Designing a minibinder against a Leptospira DUF3293 protein

The target is a DUF3293 domain-containing protein from Leptospira.

Target sequence: MDSYLKTRYLVFEPNLSIFAESFNPTLDRFLKEHGKKEWAYLTAFNPRSEVISSEKNRRRNDELKQELDGYSIFEGEGKGDDPDWIPESSFLVLGISERKAILLGKKFQQNAILIGRIGCRSKLKFLY

Starting binder: SRLRRLYDAFVRMAFDAIKRYRRTLKRAQENGASGEELEAIRRHRDELFKLFKEIGDEFQRAL

Folding the sequences together gives this model.
Amino acid sequence: MDSYLKTRYLVFEPNLSIFAESFNPTLDRFLKEHGKKEWAYLTAFNPRSEVISSEKNRRRNDELKQELDGYSIFEGEGKGDDPDWIPESSFLVLGISERKAILLGKKFQQNAILIGRIGCRSKLKFLY
Amino acid sequence: SRLRRLYDAFVRMAFDAIKRYRRTLKRAQENGASGEELEAIRRHRDELFKLFKEIGDEFQRAL
Repeated sequence: MDSYLKTRYLVFEPNLSIFAESFNPTLDRFLKEHGKKEWAYLTAFNPRSEVISSEKNRRRNDELKQELDGYSIFEGEGKGDDPDWIPESSFLVLGISERKAILLGKKFQQNAILIGRIGCRSKLKFLY
Repeated sequence: SRLRRLYDAFVRMAFDAIKRYRRTLKRAQENGASGEELEAIRRHRDELFKLFKEIGDEFQRAL
């Protein structure tokens, strides 16, 4: 089963769905409207893919949000097809370089992040 | 292209392996696995992600 392609990286406002390794014309238009060419989809939830408490996840995301001060960010959640895995509150970040997104992903012990450029397929970038 | 198809297959394999790791760890915790057993599972996770990063980096350079 090709379940990995069904992981949904949702943005609540604007209502966008992003998928790994895929083109996204709606996201491209959104980037153009903001004058941005690069983006990342980041979370601080569940470091190294281990479940931690809701309170620790919330505090970690508060810290990530502070690190993103100065960027245009849009809240969302990443949800795979595993019903036992809680959706991970996340941020779409516009205008962030790949290098900065990687540094933040590592700081928050994320095994992978989603990154991209306007007009290109999204990329799943492994960090460890 | 051929390189794109290989990369897509790699990504599928990585997501499947990540799902299996998460289920393995969760089951072990639910079954009261020892700290040593949990650490063994985490070491295999670390080895797995290290490989994913190396392979993914090669594809990123080539694509």

All structures and binding outcomes here are computed predictions, not measurements.

Q: The binder's K53, on helix 2, rests against the target's F126, L127 and Y128. If K53I were the only change, would predicted binding stay the same?

A: No, it falls sharply, and K53 stays. Isoleucine meets the same residues, so the contacts leave the loss unexplained; lysine's charge or flexibility may matter.

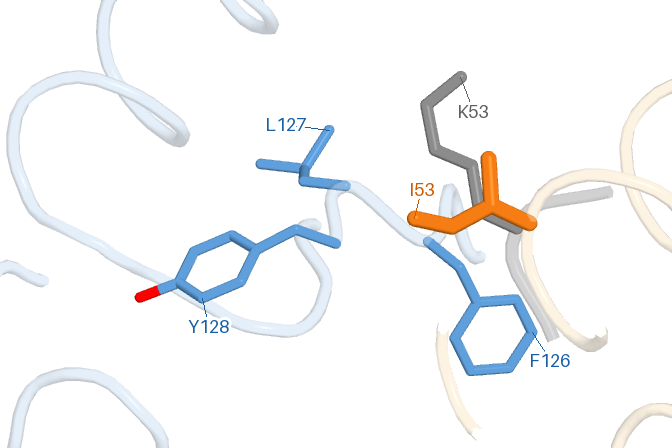
K53I beside the target's F126, L127 and Y128, with the old side chain gray, the new one orange and target residues blue. In every panel, a dashed line is a polar contact in that particular model; the description keeps to bonds found in a majority of the models.

Q: G56, on helix 2, has no consistent contact with the target. Would I expect to regret ordering G56S?

A: No, predicted binding improves, and this becomes the parent sequence. Serine reaches the target's F126, perhaps filling a small gap while steadying the helix better than glycine.

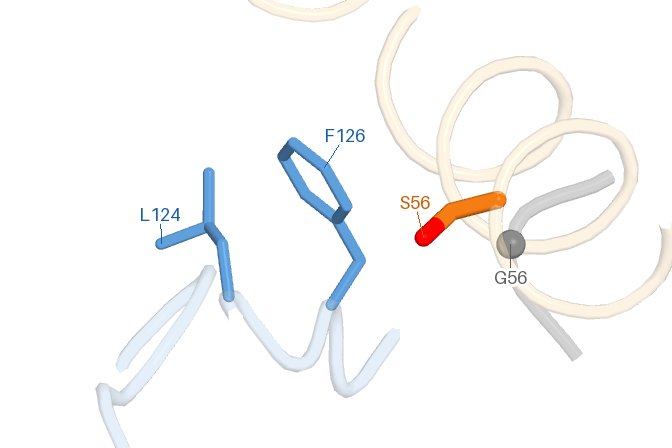
G56S with the target's L124 and F126.

Q: On helix 2, R45 lies along the target's R48 and forms a salt bridge with E50, while F49 contacts N111 and F126. How would you rate R45L/F49Q?

A: Very harmful, the prediction says, so both are dropped. L45 loses the bridge and only grazes the target's R48. Q49 hydrogen-bonds to the N111 backbone and meets Y128, but leaves F126. Either the lost charge pair or the lost nonpolar contact could be responsible.

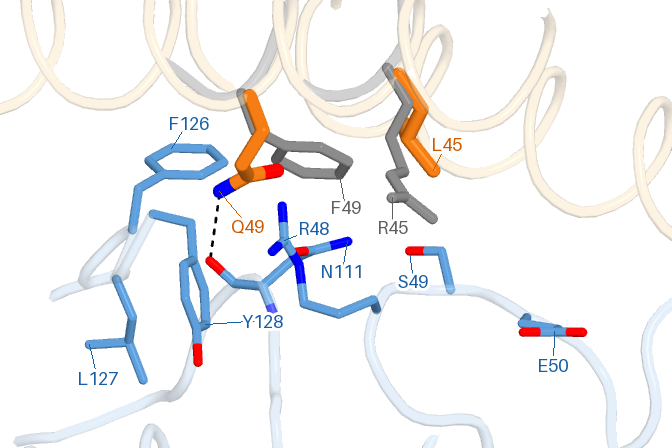
R45L/F49Q with target residues including R48, E50, N111 and F126.

Q: On helix 1, V11 only brushes the target's E21 and L124, and F15 sits against A20 and L124. What is the predicted outcome of V11L/F15L?

A: An improvement, and both join the parent sequence. L11 contacts the target's E21 and F126, L15 contacts L5 and L124, and the binder's I18 now reaches F126. The leucines probably fit this largely nonpolar patch better, though their contributions cannot be separated.

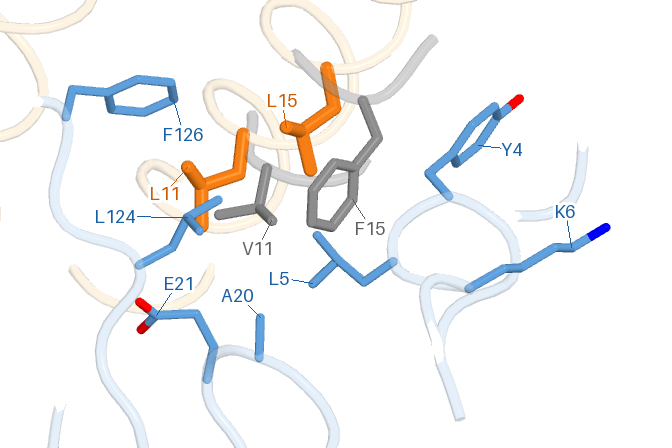
V11L/F15L with target residues including L5, E21, L124 and F126.

Q: R45 still engages the target's R48 and E50, and F52, also on helix 2, grazes F126. With R45K/F52L, would predicted binding hold?

A: No, it decreases, and the parent sequence stands. K45 keeps the charge but loses the salt bridge, only skimming the target's R48 and N111. L52 makes no lasting contact, and the binder's F49 slips off F126. Either substitution might contribute.

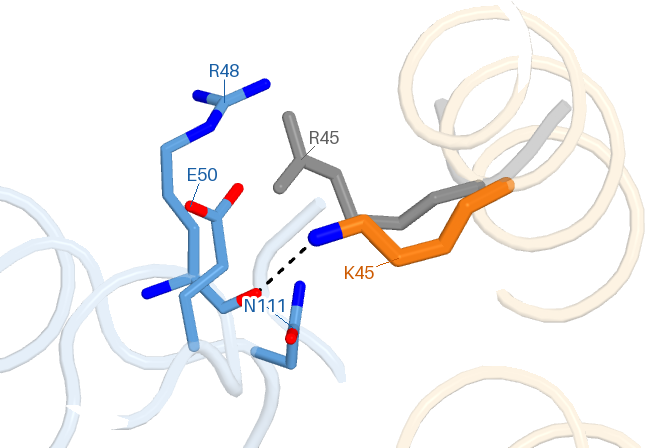
R45K with the target's R48, E50 and N111.

Q: On helix 1, L11 touches the target's E21 and F126, and R22 lies against S49 and W85. Is L11Y/R22Y an order I would expect to regret?

A: Probably; predicted binding gets much worse, so neither is kept. Y11 leaves the target's F126 for A20, E21 and L124, while Y22 retains only W85. The binder's L15 also loses L124, suggesting that the added bulk disturbs how the helix sits.

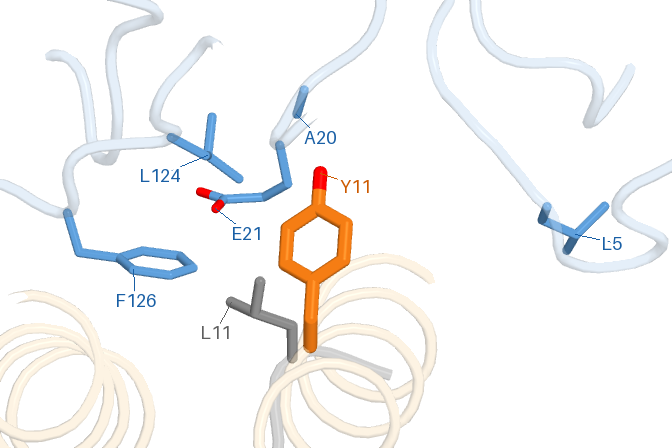
L11Y with the target's L5, A20, E21, L124 and F126.

Q: R23, on helix 1, forms a salt bridge with the target's D82, and K50, on helix 2, brushes Y128. How does R23V/K50G rate?

A: Most likely neutral in the prediction, and the parent sequence is unchanged. V23 gives up the bridge, while G50 makes a backbone-to-backbone hydrogen bond with the target's Y128. The bridge may be dispensable, or the two effects may cancel.

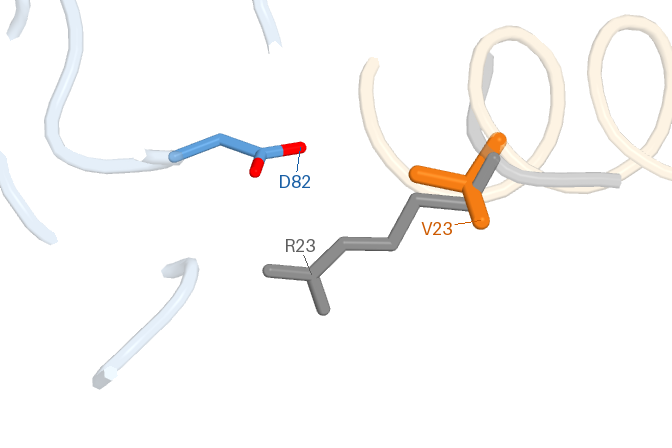
R23V with the target's D82.

Q: On helix 1, R4 pairs with the target's E21 near the like-charged R121, and L15 contacts L5 and L124. What does R4E/L15V do to predicted binding?

A: It reduces it, and both are discarded. E4 has no stable contact, and V15 trades its partners for the target's Y4. Reversing the charge near E21 and shortening the reach toward L124 are both plausible costs.

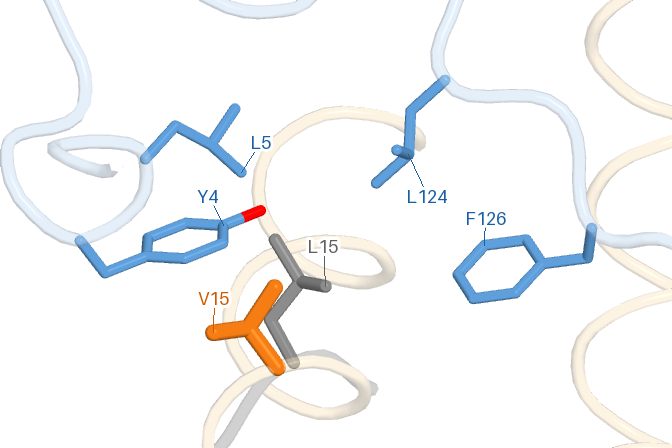
L15V with the target's Y4, L5, L124 and F126.

Q: D8, on helix 1, has no regular partner on the target. If D8L were the only difference from the parent sequence, would predicted binding remain the same?

A: Yes, roughly, so it is not adopted here. Leucine settles against the target's Y4 and E21, and the binder's Y7 regains a hydrogen bond to E21, but its K26 loses one to the D84 backbone. Added contact need not bring a net gain.

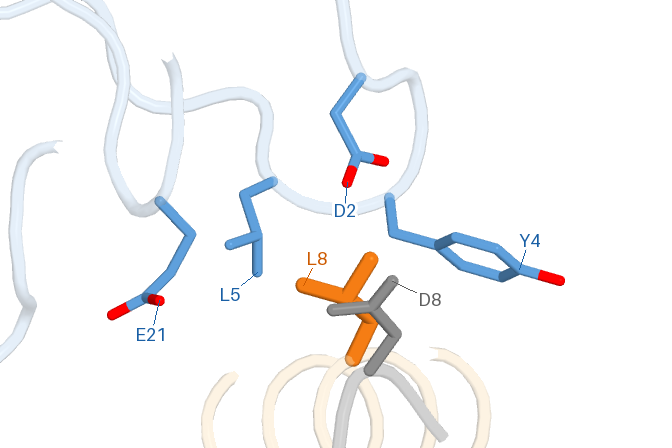
D8L with the target's D2, Y4, L5 and E21.

Q: D8 remains without a partner, and F49 contacts the target's N111, F126 and Y128. Should I expect to regret D8L/F49M?

A: No, predicted binding improves, and both enter the parent sequence. L8 again meets the target's Y4 and E21, and M49 keeps all of phenylalanine's partners. Since D8L alone is neutral, methionine appears to make the difference, at least alongside L8. Its flexible, nonpolar chain may fit more comfortably than a rigid ring.

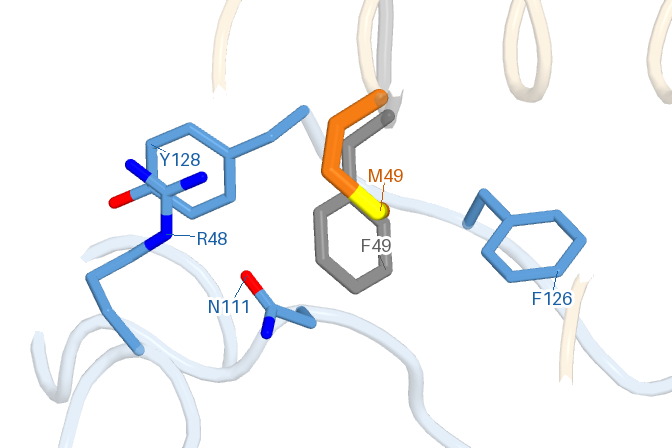
F49M with the target's R48, N111, F126 and Y128.

Q: R12, on helix 1, leans on the target's Y4. What rating would you give R12V?

A: Neutral, by the prediction, and R12 stays. Valine also touches the target's Y4, so this contact seems not to need a charge.

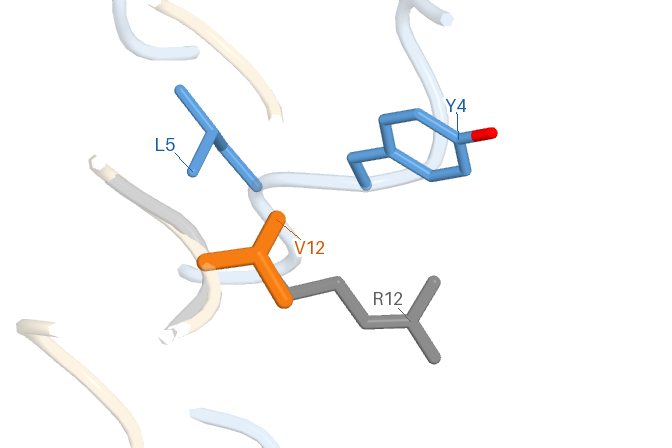
R12V with the target's Y4 and L5.

Q: Y7, on helix 1, lies against the target's E21 and hydrogen-bonds to it, while K53 contacts F126, L127 and Y128. What is the computed outcome of Y7K/K53Y?

A: A large reduction, and neither is kept. K7 forms a salt bridge with the target's E21 and Y53 keeps lysine's partners, but the binder's L15 and I18 come away from F126. The result echoes K53I and hints that position 53 needs lysine, though Y7K may share the blame.

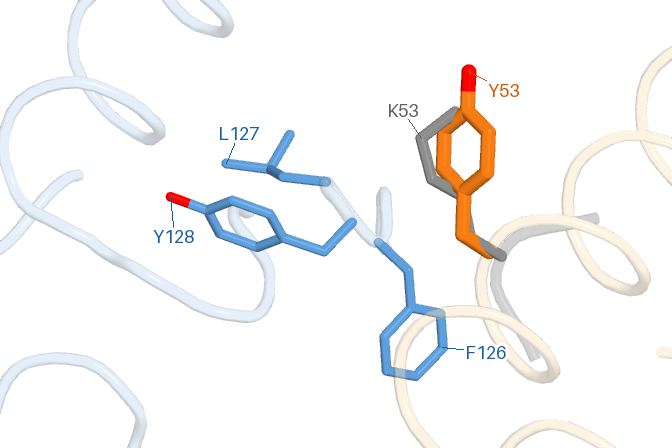
K53Y with the target's F126, L127 and Y128.

Q: On helix 1, R22 contacts the target's S49 and W85, and K26 skims V51 and D84. Would R22H/K26N leave predicted binding as it is?

A: No, it decreases, and the parent sequence stands. H22 loses the target's W85 and only grazes S49, while N26 just brushes V51. Long, positive side chains may better suit these acid-rich loops.

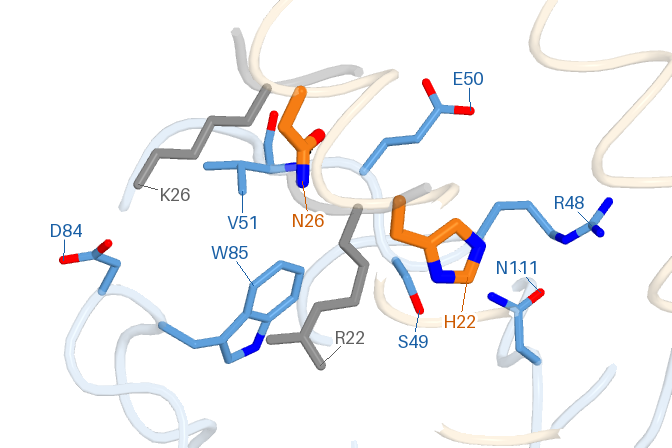
R22H/K26N with target residues including S49, V51, D84 and W85.

Q: R45 lies along the target's R48, hydrogen-bonds to its backbone and pairs with E50. Would I expect to regret R45K by itself?

A: Probably; predicted binding worsens, so R45 stays. Lysine loses both the hydrogen bond and the salt bridge, only brushing the target's R48 and N111. Charge alone seems insufficient: arginine's broad guanidinium group can serve several partners at once, which neither lysine nor leucine does here.

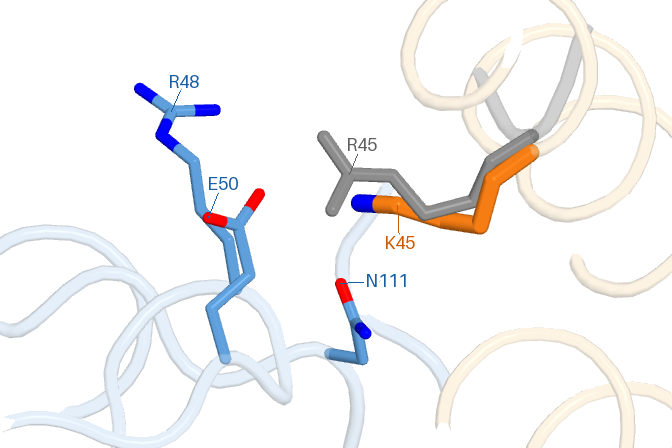
R45K with the target's R48, E50 and N111.

Q: L11 now touches the target's L5, E21 and F126. How would you rate L11I?

A: Most likely neutral for predicted binding, and L11 is retained. Isoleucine loses the target's E21 but keeps L5 and F126, suggesting that either medium-sized aliphatic side chain will do.

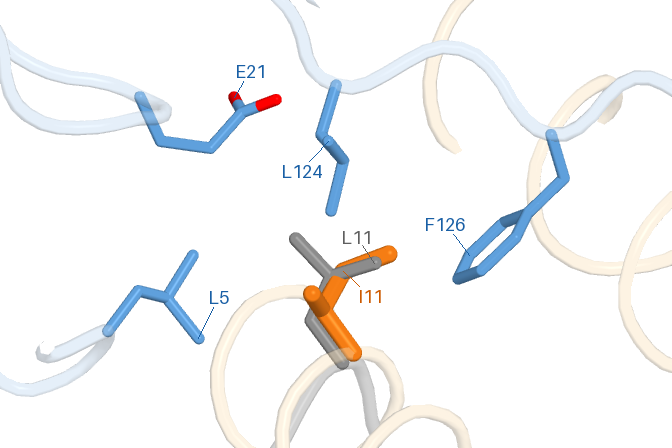
L11I with the target's L5, E21, L124 and F126.

Q: A14, on helix 1, grazes the target's F126, and D57, on helix 2, forms a salt bridge with K125. What is the predicted outcome of A14I/D57E?

A: A large reduction, and both are dropped. The binder can no longer be placed reliably, so its new contacts are unknown. Crowding near the target's F126 or a misplaced longer acid is conceivable, but neither is established.

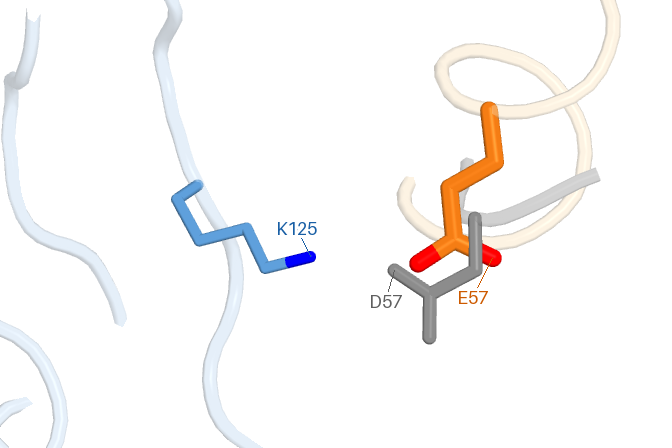
D57E with the target's K125.

The best design comes from round 10. It carries D8L/V11L/F15L/F49M/G56S and is predicted to bind far better than the start, with a confidently modelled interface.

Final binder: SRLRRLYLAFLRMALDAIKRYRRTLKRAQENGASGEELEAIRRHRDELMKLFKEISDEFQRAL

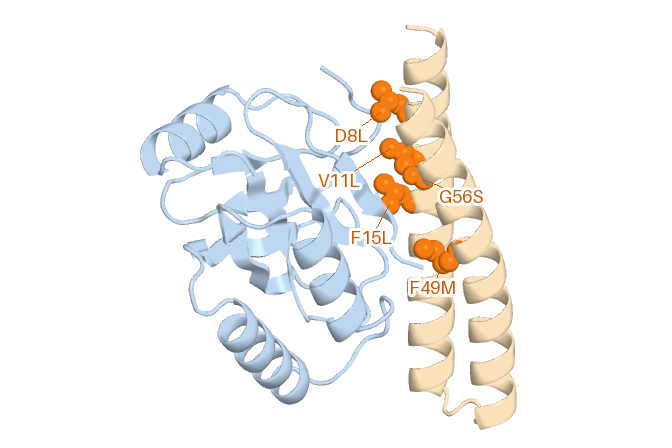
The final complex, with the target pale blue, the binder pale orange and side chains that differ from the start as orange spheres.

What does this target want? The predictions favor a snug, mostly aliphatic surround for its F126 and nearby L124 and L5: leucine or isoleucine at binder position 11, leucine at 15, isoleucine at 18, methionine at 49 and a small serine at 56. They also favor keeping lysine at 53 and arginine at 45, the two requirements shown by single substitutions that lower predicted binding.

Around that center, the favored design sets the binder's R4 and Y7 against the target's E21, R22 against W85, and D57 against K125, although these are tested only in pairs of substitutions. Positions 8 and 12 look tolerant, as perhaps do 23 and 50. The predictions argue against replacing K53 or R45 and, less certainly, against tyrosine at 11, a shorter side chain at 15, a polar one at 49, an acid at 4, or enlarging 14 and 57 together.